The nanobody in this run covered a surface of a Helicobacter RecJ OB domain-containing protein built from strands and their connecting loops. Two neighbouring aromatic side chains lay on that surface, with charged and polar groups around them. The effects described come from structure prediction, so neither the poses nor the outcomes were measured, and real binding may differ.

Target sequence: MLFKAQSLEVFFSPEFLELYAKGEPYGVGNPTPLFEVCAPLKSWRFLGRTGQHIELILEDHTALLVCKWWFCPPKHHIHFCPPNSLCLVGEFDPFDKELKCLEIKL

Starting nanobody: QVQLQESGGGLVQAGGSLRLSCAASGNTFNIDPMGWYRQAPGKEREFVAGITRSGGANYADSVKGRFTISRDNAKNTVYLQMNSLKPEDTAVYYCAVVQLRGGSSSNYNEYWGQGTQVTVSS

Co-folded model of the target and the binder:
């Protein structure tokens, strides 16, 4: 199920975190929710020994959201142009309060 | 330290299928993303498929609809089911994993397998 975030601060609100935790554990028969997040790209960098992973930092007027794209296909790098907006789809990591990217909406 | 053991490669005729496996052993705490890359002779290593601990998968465009990535979290093993194989799929296939060590973007380990050869004959 895909949820569209209205602003980045949602991921840090107690109300969201409680609702997310009530849905746990996620797995077979209870798939993890997906979130669409659209915001200006503040910065990005390569991670990993050969640059196979990407860290993106999104920023709107409410908050910063760190996004990790593990094993990012290189074809997506052309879209990482600060300060342009990106729309990312991914899973939420409640420990780090980060987005684990799976896809980009163009 | 994590060790990766790849298996399932070999020679197959075009249109055939193979299933690759990669088992992680050792200190396997908190392995989250697992994935497959491939490298053909004279070409750069390219992304094939990746999967998160929760099962979120993504694929290179060249393999979508033909390859399926899956994982068994209890065995710390990732699989690549390769169907409708083409000669262009001939490559060494590498398993890769990321072990998350906690809340910092610099706080992770990455491990690569030694590779397994896949050869698709016409």
């Amino acid at each position: 199920m895909l949820f569209k975030a209205q602003s980045l601060e949602v991921f840090f609100s107690p109300e969201f975190l409680e609702l997310y935790a009530k849905g746990e554990p996620y797995g077979v028969g209870n798939p993890t929710p997906l979130f669409e997040v659209c915001a200006p790209l503040k910065s990005w960098r390569f991670l990993g020994r050969t640059g196979q992973h990407i860290e993106l930092i999104l920023e709107d007027h409410t908050a910063l959201l760190v996004c990790k794209w593990w094993f990012c296909p290189p074809k997506h790098h052309i879209h990482f142009c600060p300060p342009n907006s990106l729309c990312l789809v991914g899973e939420f990591d409640p420990f780090d309060k980060e987005l684990k990217c799976l896809e980009i909406k163009l | 330290q994590v060790q990766l053991q790849e298996s399932g490669g070999g020679l197959v005729q075009a249109g055939g299928s193979l299933r690759l496996s990669c088992a992680a052993s050792g200190n396997t705490f908190n392995i989250d993303p697992m994935g497959w890359y491939r490298q053909a002779p004279g070409k750069e290593r390219e992304f094939v498929a990746g999967i998160t601990r929760s099962g979120g998968a993504n694929y290179a465009d060249s393999v979508k609809g033909r390859f399926t990535i899956s994982r068994d979290n209890a065995k710390n093993t990732v699989y690549l089911q390769m169907n409708s194989l083409k000669p262009e799929d001939t490559a060494v296939y590498y398993c890769a994993v990321v072990q998350l060590r906690g809340g910092s973007s610099s706080n992770y380990n990455e491990y690569w397998g030694q590779g397994t050869q896949v050869t698709v004959s016409s």

Numbering runs sequentially along each chain, not by an antibody scheme. At the start, the binder's CDR1, CDR3 and framework packed around target Trp70 and Phe71, while CDR2 hydrogen-bonded to target Glu91. Each trial was built on the best design so far, the incumbent, and compared with it.

## Trial 1: Y108Q

With Y108Q in CDR3, computed binding went down. Binder Tyr108 had rested against target Leu47, Gly48 and Trp70 and hydrogen-bonded to the Gly48 backbone. Glutamine kept only Leu47, and binder Glu110 also came away from Gly48. A narrow, flexible amide probably could not cover the patch as the ring had.

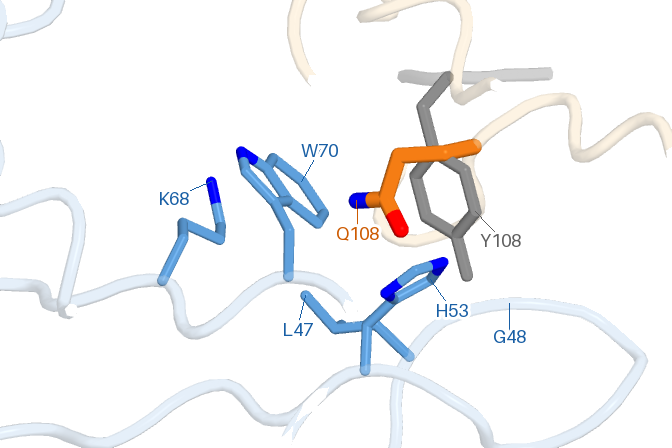
Y108Q near target Leu47, Gly48 and Trp70, with the old side chain gray, the new one orange and target residues blue. Here and below, any dashes link polar atoms that lie close in one sampled model; the text follows the consensus of the predictions, so the two can differ.

## Trial 2: E110L

E110L, also in CDR3, scored far below the incumbent. Binder Glu110 had touched target Gly48 and formed hydrogen bonds with Gln52 and the Arg49 backbone. The leucine variant could not be placed reliably, perhaps because a hydrocarbon side chain cannot satisfy this polar loop.

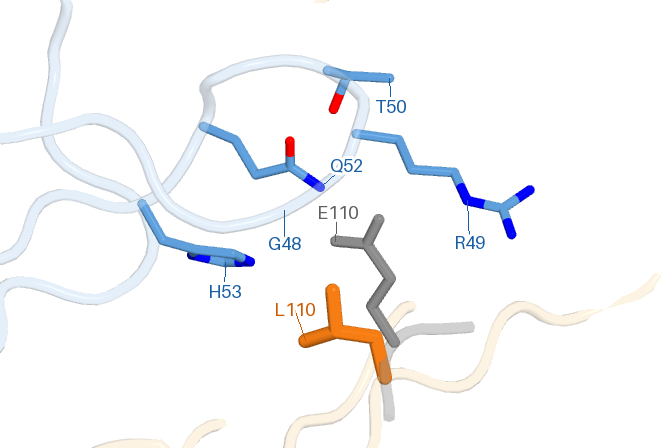
E110L beside target Gly48, Arg49 and Gln52.

## Trial 3: G56V

The CDR2 swap G56V raised computed binding and gave a new incumbent. Glycine had only grazed target Glu91 and Leu102, whereas valine packed against Leu102, a plausible hydrophobic gain. The pose also moved. Binder Asp32, Pro33 and Tyr37 picked up target Trp70, His53 and Gln52, respectively, while Tyr37 left Phe71. Binder Thr52 lost its hydrogen bond to target Glu91, and binder Asp61 its salt bridge to target Lys75.

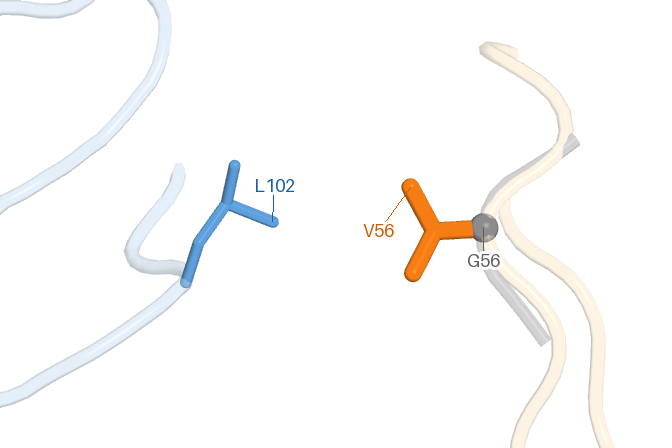
G56V at target Leu102, with the old binder laid onto the new pose.

## Trial 4: D32T+N58D

D32T+N58D, spanning CDR1 and CDR2, was expected to hurt badly. Binder Asp32 had packed against and hydrogen-bonded to target Trp70, and Asn58 had leaned on target Phe71. No dependable pose emerged for the variant. A carboxylate beside a phenyl ring may be unfavourable, but either swap could have been responsible.

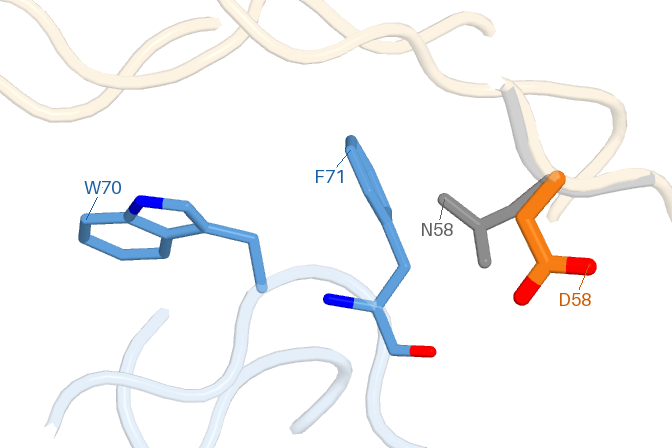
N58D near target Trp70 and Phe71, with the variant laid onto the earlier pose.

## Trial 5: M34G+Y108F

Computed binding fell sharply with M34G+Y108F. Binder position 34 in CDR1 hardly met target Phe71 before or after. Phe108 kept target Leu47 and added Gly48 and Trp70, but lacked tyrosine's hydrogen bond to the Gly48 backbone. The pose shifted, regaining framework contacts with target Phe71, Pro73 and Lys75 while shedding others with Trp70 and His53. Methionine here usually points into the nanobody core, so glycine may have loosened the fold, though the two swaps were not separated.

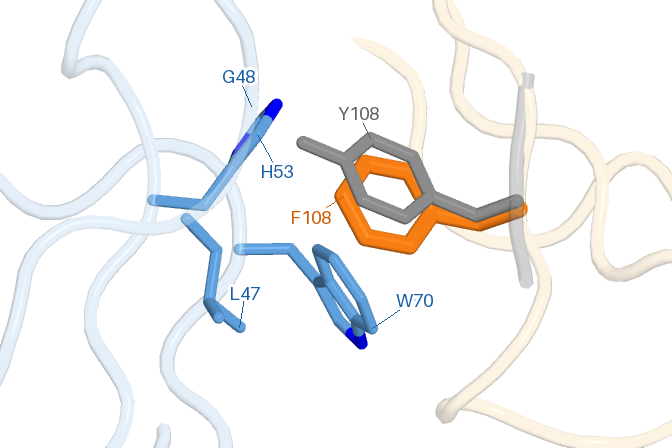
Y108F near target Leu47, Gly48 and Trp70, with the old binder laid onto the new pose.

## Trial 6: R53W+V98T

The pair R53W+V98T scored well below the incumbent. In CDR2, binder Arg53 had formed a salt bridge with target Asp93, and tryptophan found no lasting partner. In CDR3, Thr98 kept valine's contact with target Trp70 and added a hydrogen bond to His53. Binder Asp32 and Thr52 lost Trp70, however, and Pro33 lost His53. These losses may together have outweighed the new bond.

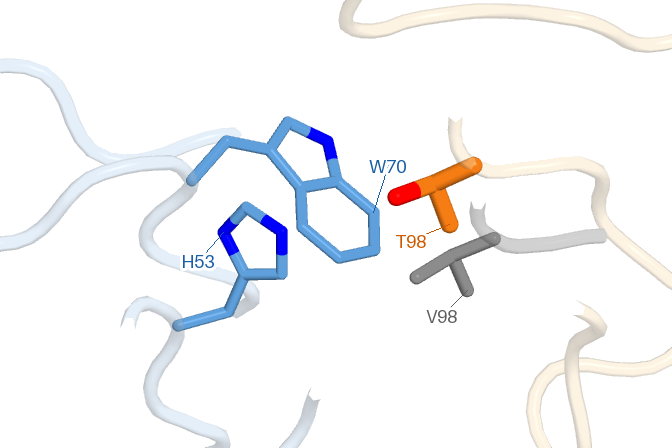
V98T beside target His53 and Trp70.

## Trial 7: P33T+N58T

P33T+N58T was expected to help, and both swaps were carried forward. In CDR1, binder Thr33 retained proline's packing on target Trp70 and Phe71 but not on His53. Position 58 moved from Phe71 to target Leu102, joining binder Val56. In the shifted pose, binder Tyr37 traded target Gln52 for Phe71, and Phe47 regained Pro73. Binder Thr52 recovered its bond to Glu91, although it and Asp32 left Trp70. The gain may reflect this reseating and belongs to neither swap alone.

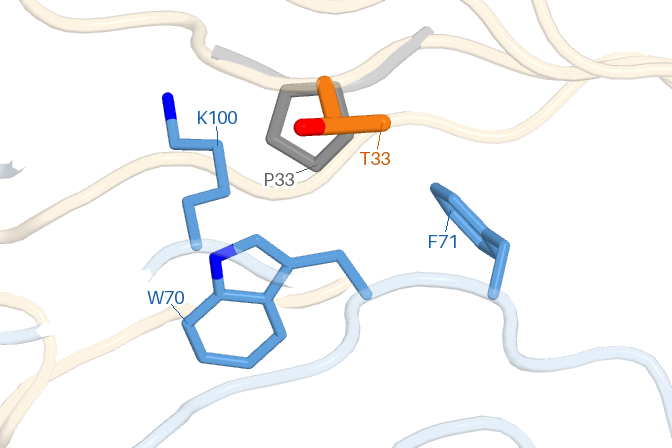
P33T near target Trp70, Phe71 and Lys100, with the old binder laid onto the new pose.

## Trial 8: V98I+S105I

Two CDR3 swaps, V98I+S105I, sent computed binding steeply down. Binder Ile98 kept target Trp70 and Phe71 and also reached His53. Ser105 had been hydrogen-bonded to target Lys68, Asp96 and Glu98; isoleucine pressed against these and Asp93, retaining only a backbone bond to Asp96. Binder Thr52 also lost target Lys100. Covering charged groups without bonding to them is a likely cost, although Ile98 could have contributed.

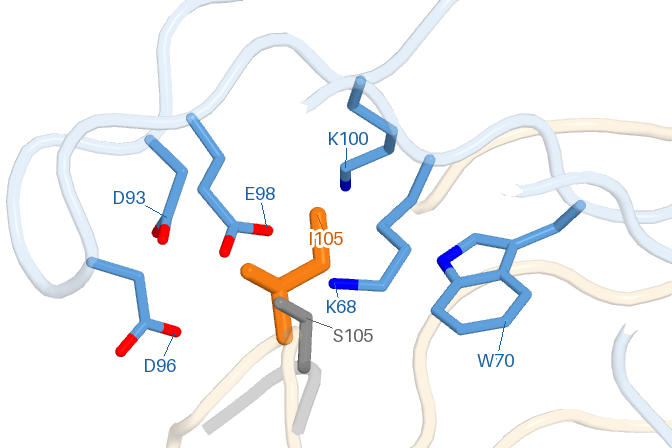
S105I among target Lys68, Asp93, Asp96 and Glu98.

## Trial 9: T33Q

T33Q alone scored below the incumbent. Glutamine contacted target Trp70 and Phe71 just as threonine had, but binder Thr52 came off target Lys100. The contacts explain little here, though the site may prefer a compact residue such as threonine or proline.

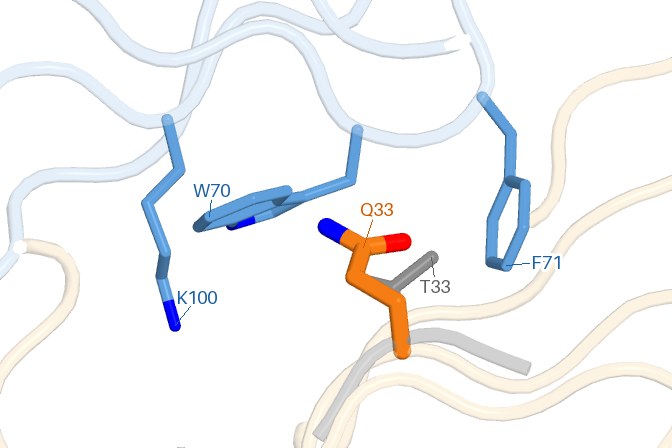
T33Q near target Trp70, Phe71 and Lys100.

## Trial 10: T33Q+A96F

For T33Q+A96F, the drop in computed binding was large. Binder Gln33 now touched only target Trp70, and Phe96 in CDR3 met Phe71, as alanine already had. Binder Phe47, Thr52 and Trp112 lost target Pro73, Lys100 and Gln52, respectively. Since T33Q alone had cost less, the added ring probably crowded the space around Phe71.

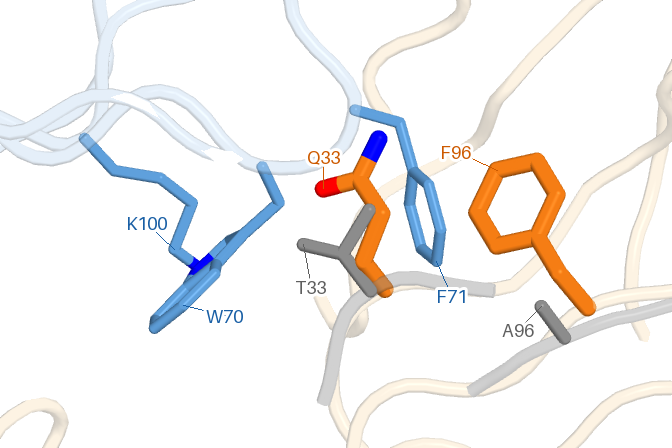
T33Q+A96F near target Trp70, Phe71 and Lys100.

## Trial 11: G35K

G35K in CDR1 was expected to hurt severely. Binder Gly35 had only brushed target Phe71, and with lysine the model found no convincing arrangement of the complex. The glycine may have been leaving room for the target's ring.

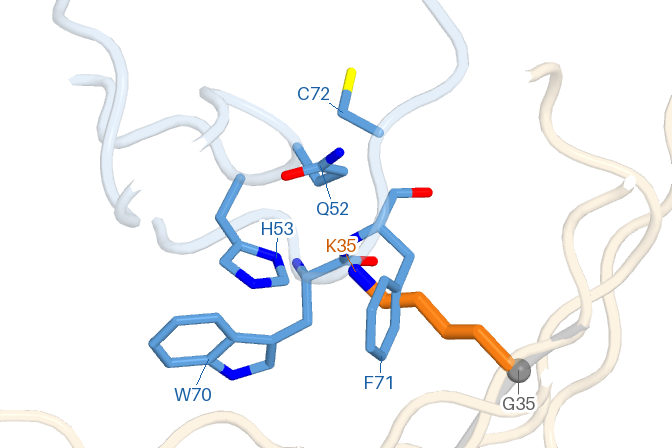
G35K near target Trp70 and Phe71, with the variant laid onto the earlier pose.

## Trial 12: G102Q+S105H

Computed binding declined with G102Q+S105H in CDR3. Binder Gly102 had skimmed target Phe95, and glutamine made no consistent contact. His105 kept a backbone bond to target Lys68 and a hydrogen bond to Glu98, but merely packed against Asp96. Binder Ser104 lost target Phe95, and Thr52 lost Lys100. The thinner hydrogen-bond network may explain part of the decline.

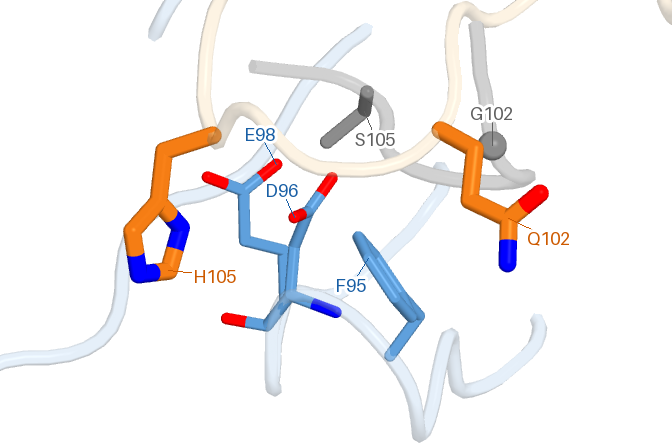
G102Q+S105H near target Phe95, Asp96 and Glu98, with the old binder laid onto the new pose.

## Trial 13: G102I+S104M

G102I+S104M also scored below the incumbent. Like glutamine before it, binder Ile102 found no stable partner. Ser104 had packed against target Phe95 and hydrogen-bonded to Asp96, whereas methionine scarcely reached Asp96. Losing the hydroxyl, glycine's backbone freedom, or both could account for the result.

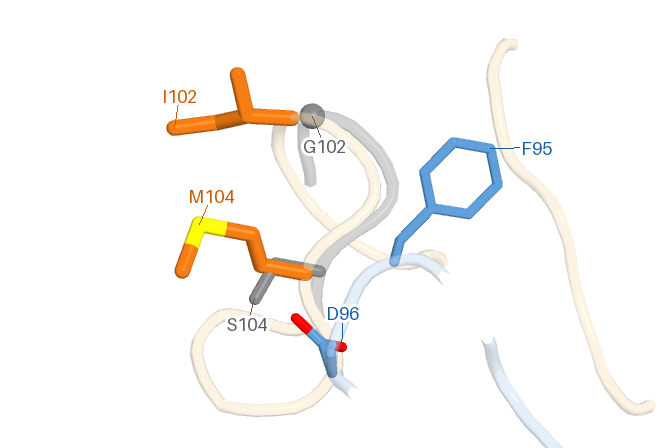
G102I+S104M beside target Phe95 and Asp96.

## Trial 14: G103L+Y108T

The CDR3 combination G103L+Y108T lowered computed binding greatly. Binder Leu103 packed against target Phe95, which glycine had hardly touched, but Ser104 lost that same contact. Thr108 held only target Trp70, giving up Leu47, Gly48 and the hydrogen bond. This echoed Y108Q, although the leucine's share remained unknown.

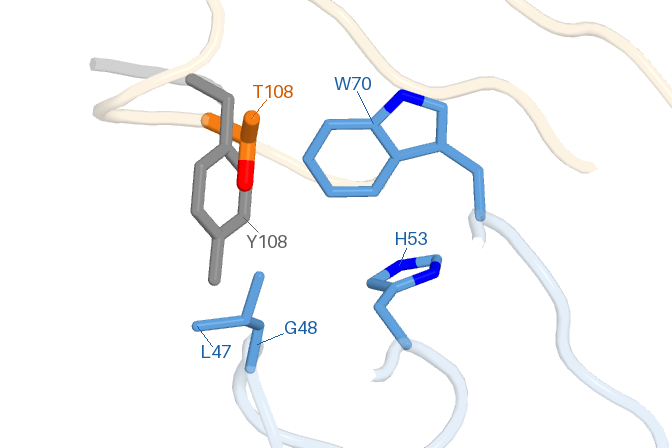
Y108T near target Leu47, Gly48 and Trp70.

## Trial 15: G35R

With G35R, the design scored far below the incumbent. Replacing binder Gly35, at the edge of target Phe71, again left no trustworthy pose. Lysine and arginine are both long and positive, so bulk and charge could not be told apart as causes.

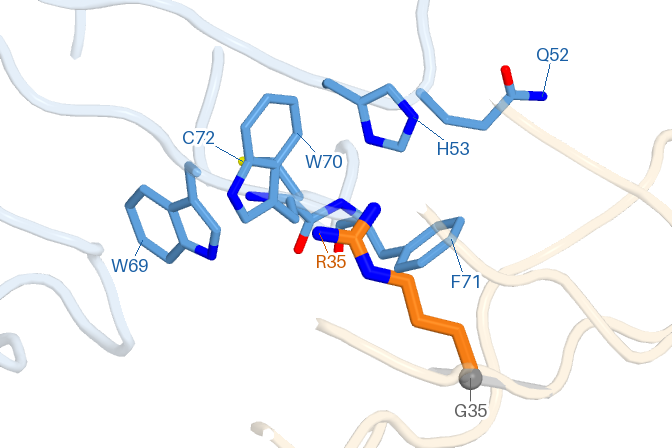
G35R near target Trp70 and Phe71, with the variant laid onto the earlier pose.

## Trial 16: S54N+S106E

Computed binding went up with S54N+S106E, and both swaps were kept. In CDR2, binder Asn54 preserved serine's contact with target Thr32 and its hydrogen bond to Glu91, and added packing against Glu91. In CDR3, Ser106 had made little contact, while glutamate formed a salt bridge with target Lys68. It also lay near the like charges of target Glu55 and Glu98. The salt bridge and added packing may have outweighed that repulsion, but neither swap was tested alone.

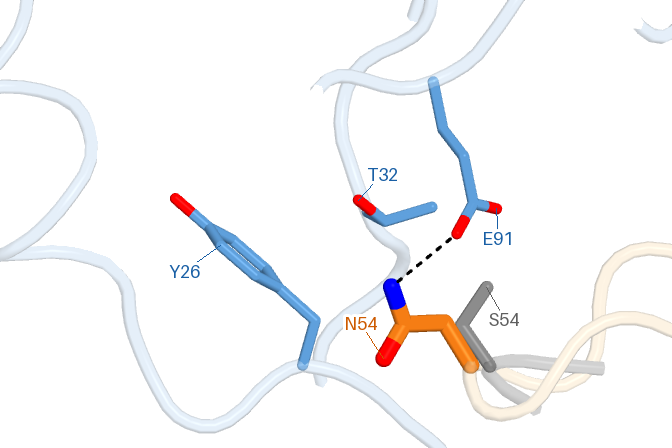
S54N near target Tyr26, Thr32 and Glu91.

## The overall best design

The best design carried P33T+S54N+G56V+N58T+S106E. It scored far above the starting nanobody, and its interface was predicted with confidence.

Final nanobody: QVQLQESGGGLVQAGGSLRLSCAASGNTFNIDTMGWYRQAPGKEREFVAGITRNGVATYADSVKGRFTISRDNAKNTVYLQMNSLKPEDTAVYYCAVVQLRGGSSENYNEYWGQGTQVTVSS

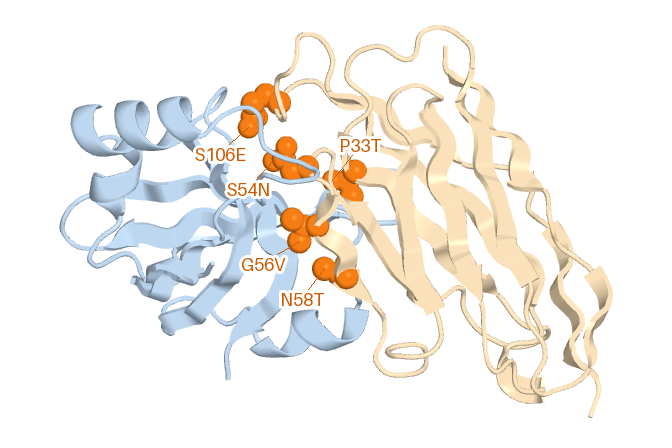
The final complex, with the target pale blue, the binder pale orange and side chains that differ from the start as orange spheres.

## What this target wants

The predictions favor a close fit around target Trp70 and Phe71, supplied by binder Thr33, Tyr37, Phe47, Ala96, Val98 and Leu100. Compact residues suit positions 33 and 96, and glycine suits 35. Nearby, target Leu102 takes small branched side chains at binder positions 56 and 58. The Leu47 and Gly48 patch favors binder Tyr108, which offers both a ring and a hydrogen bond.

Around this centre, the predictions favor polar partners: binder Thr52 and Asn54 for target Glu91, Ser104 and Ser105 for the Asp96 region, and Glu110 for Gln52 and His53. Binder Asp32, Asp61 and Glu106 pair with target Lys100, Lys75 and Lys68, respectively.

The clearest things to avoid are long positive side chains at binder position 35, leucine at 110, glutamine at 33 or 108, and added bulk at 96. With less certainty, because they were changed only in pairs, the predictions also favor keeping binder Met34, Arg53, the serines at 104 and 105, and the glycines at 102 and 103.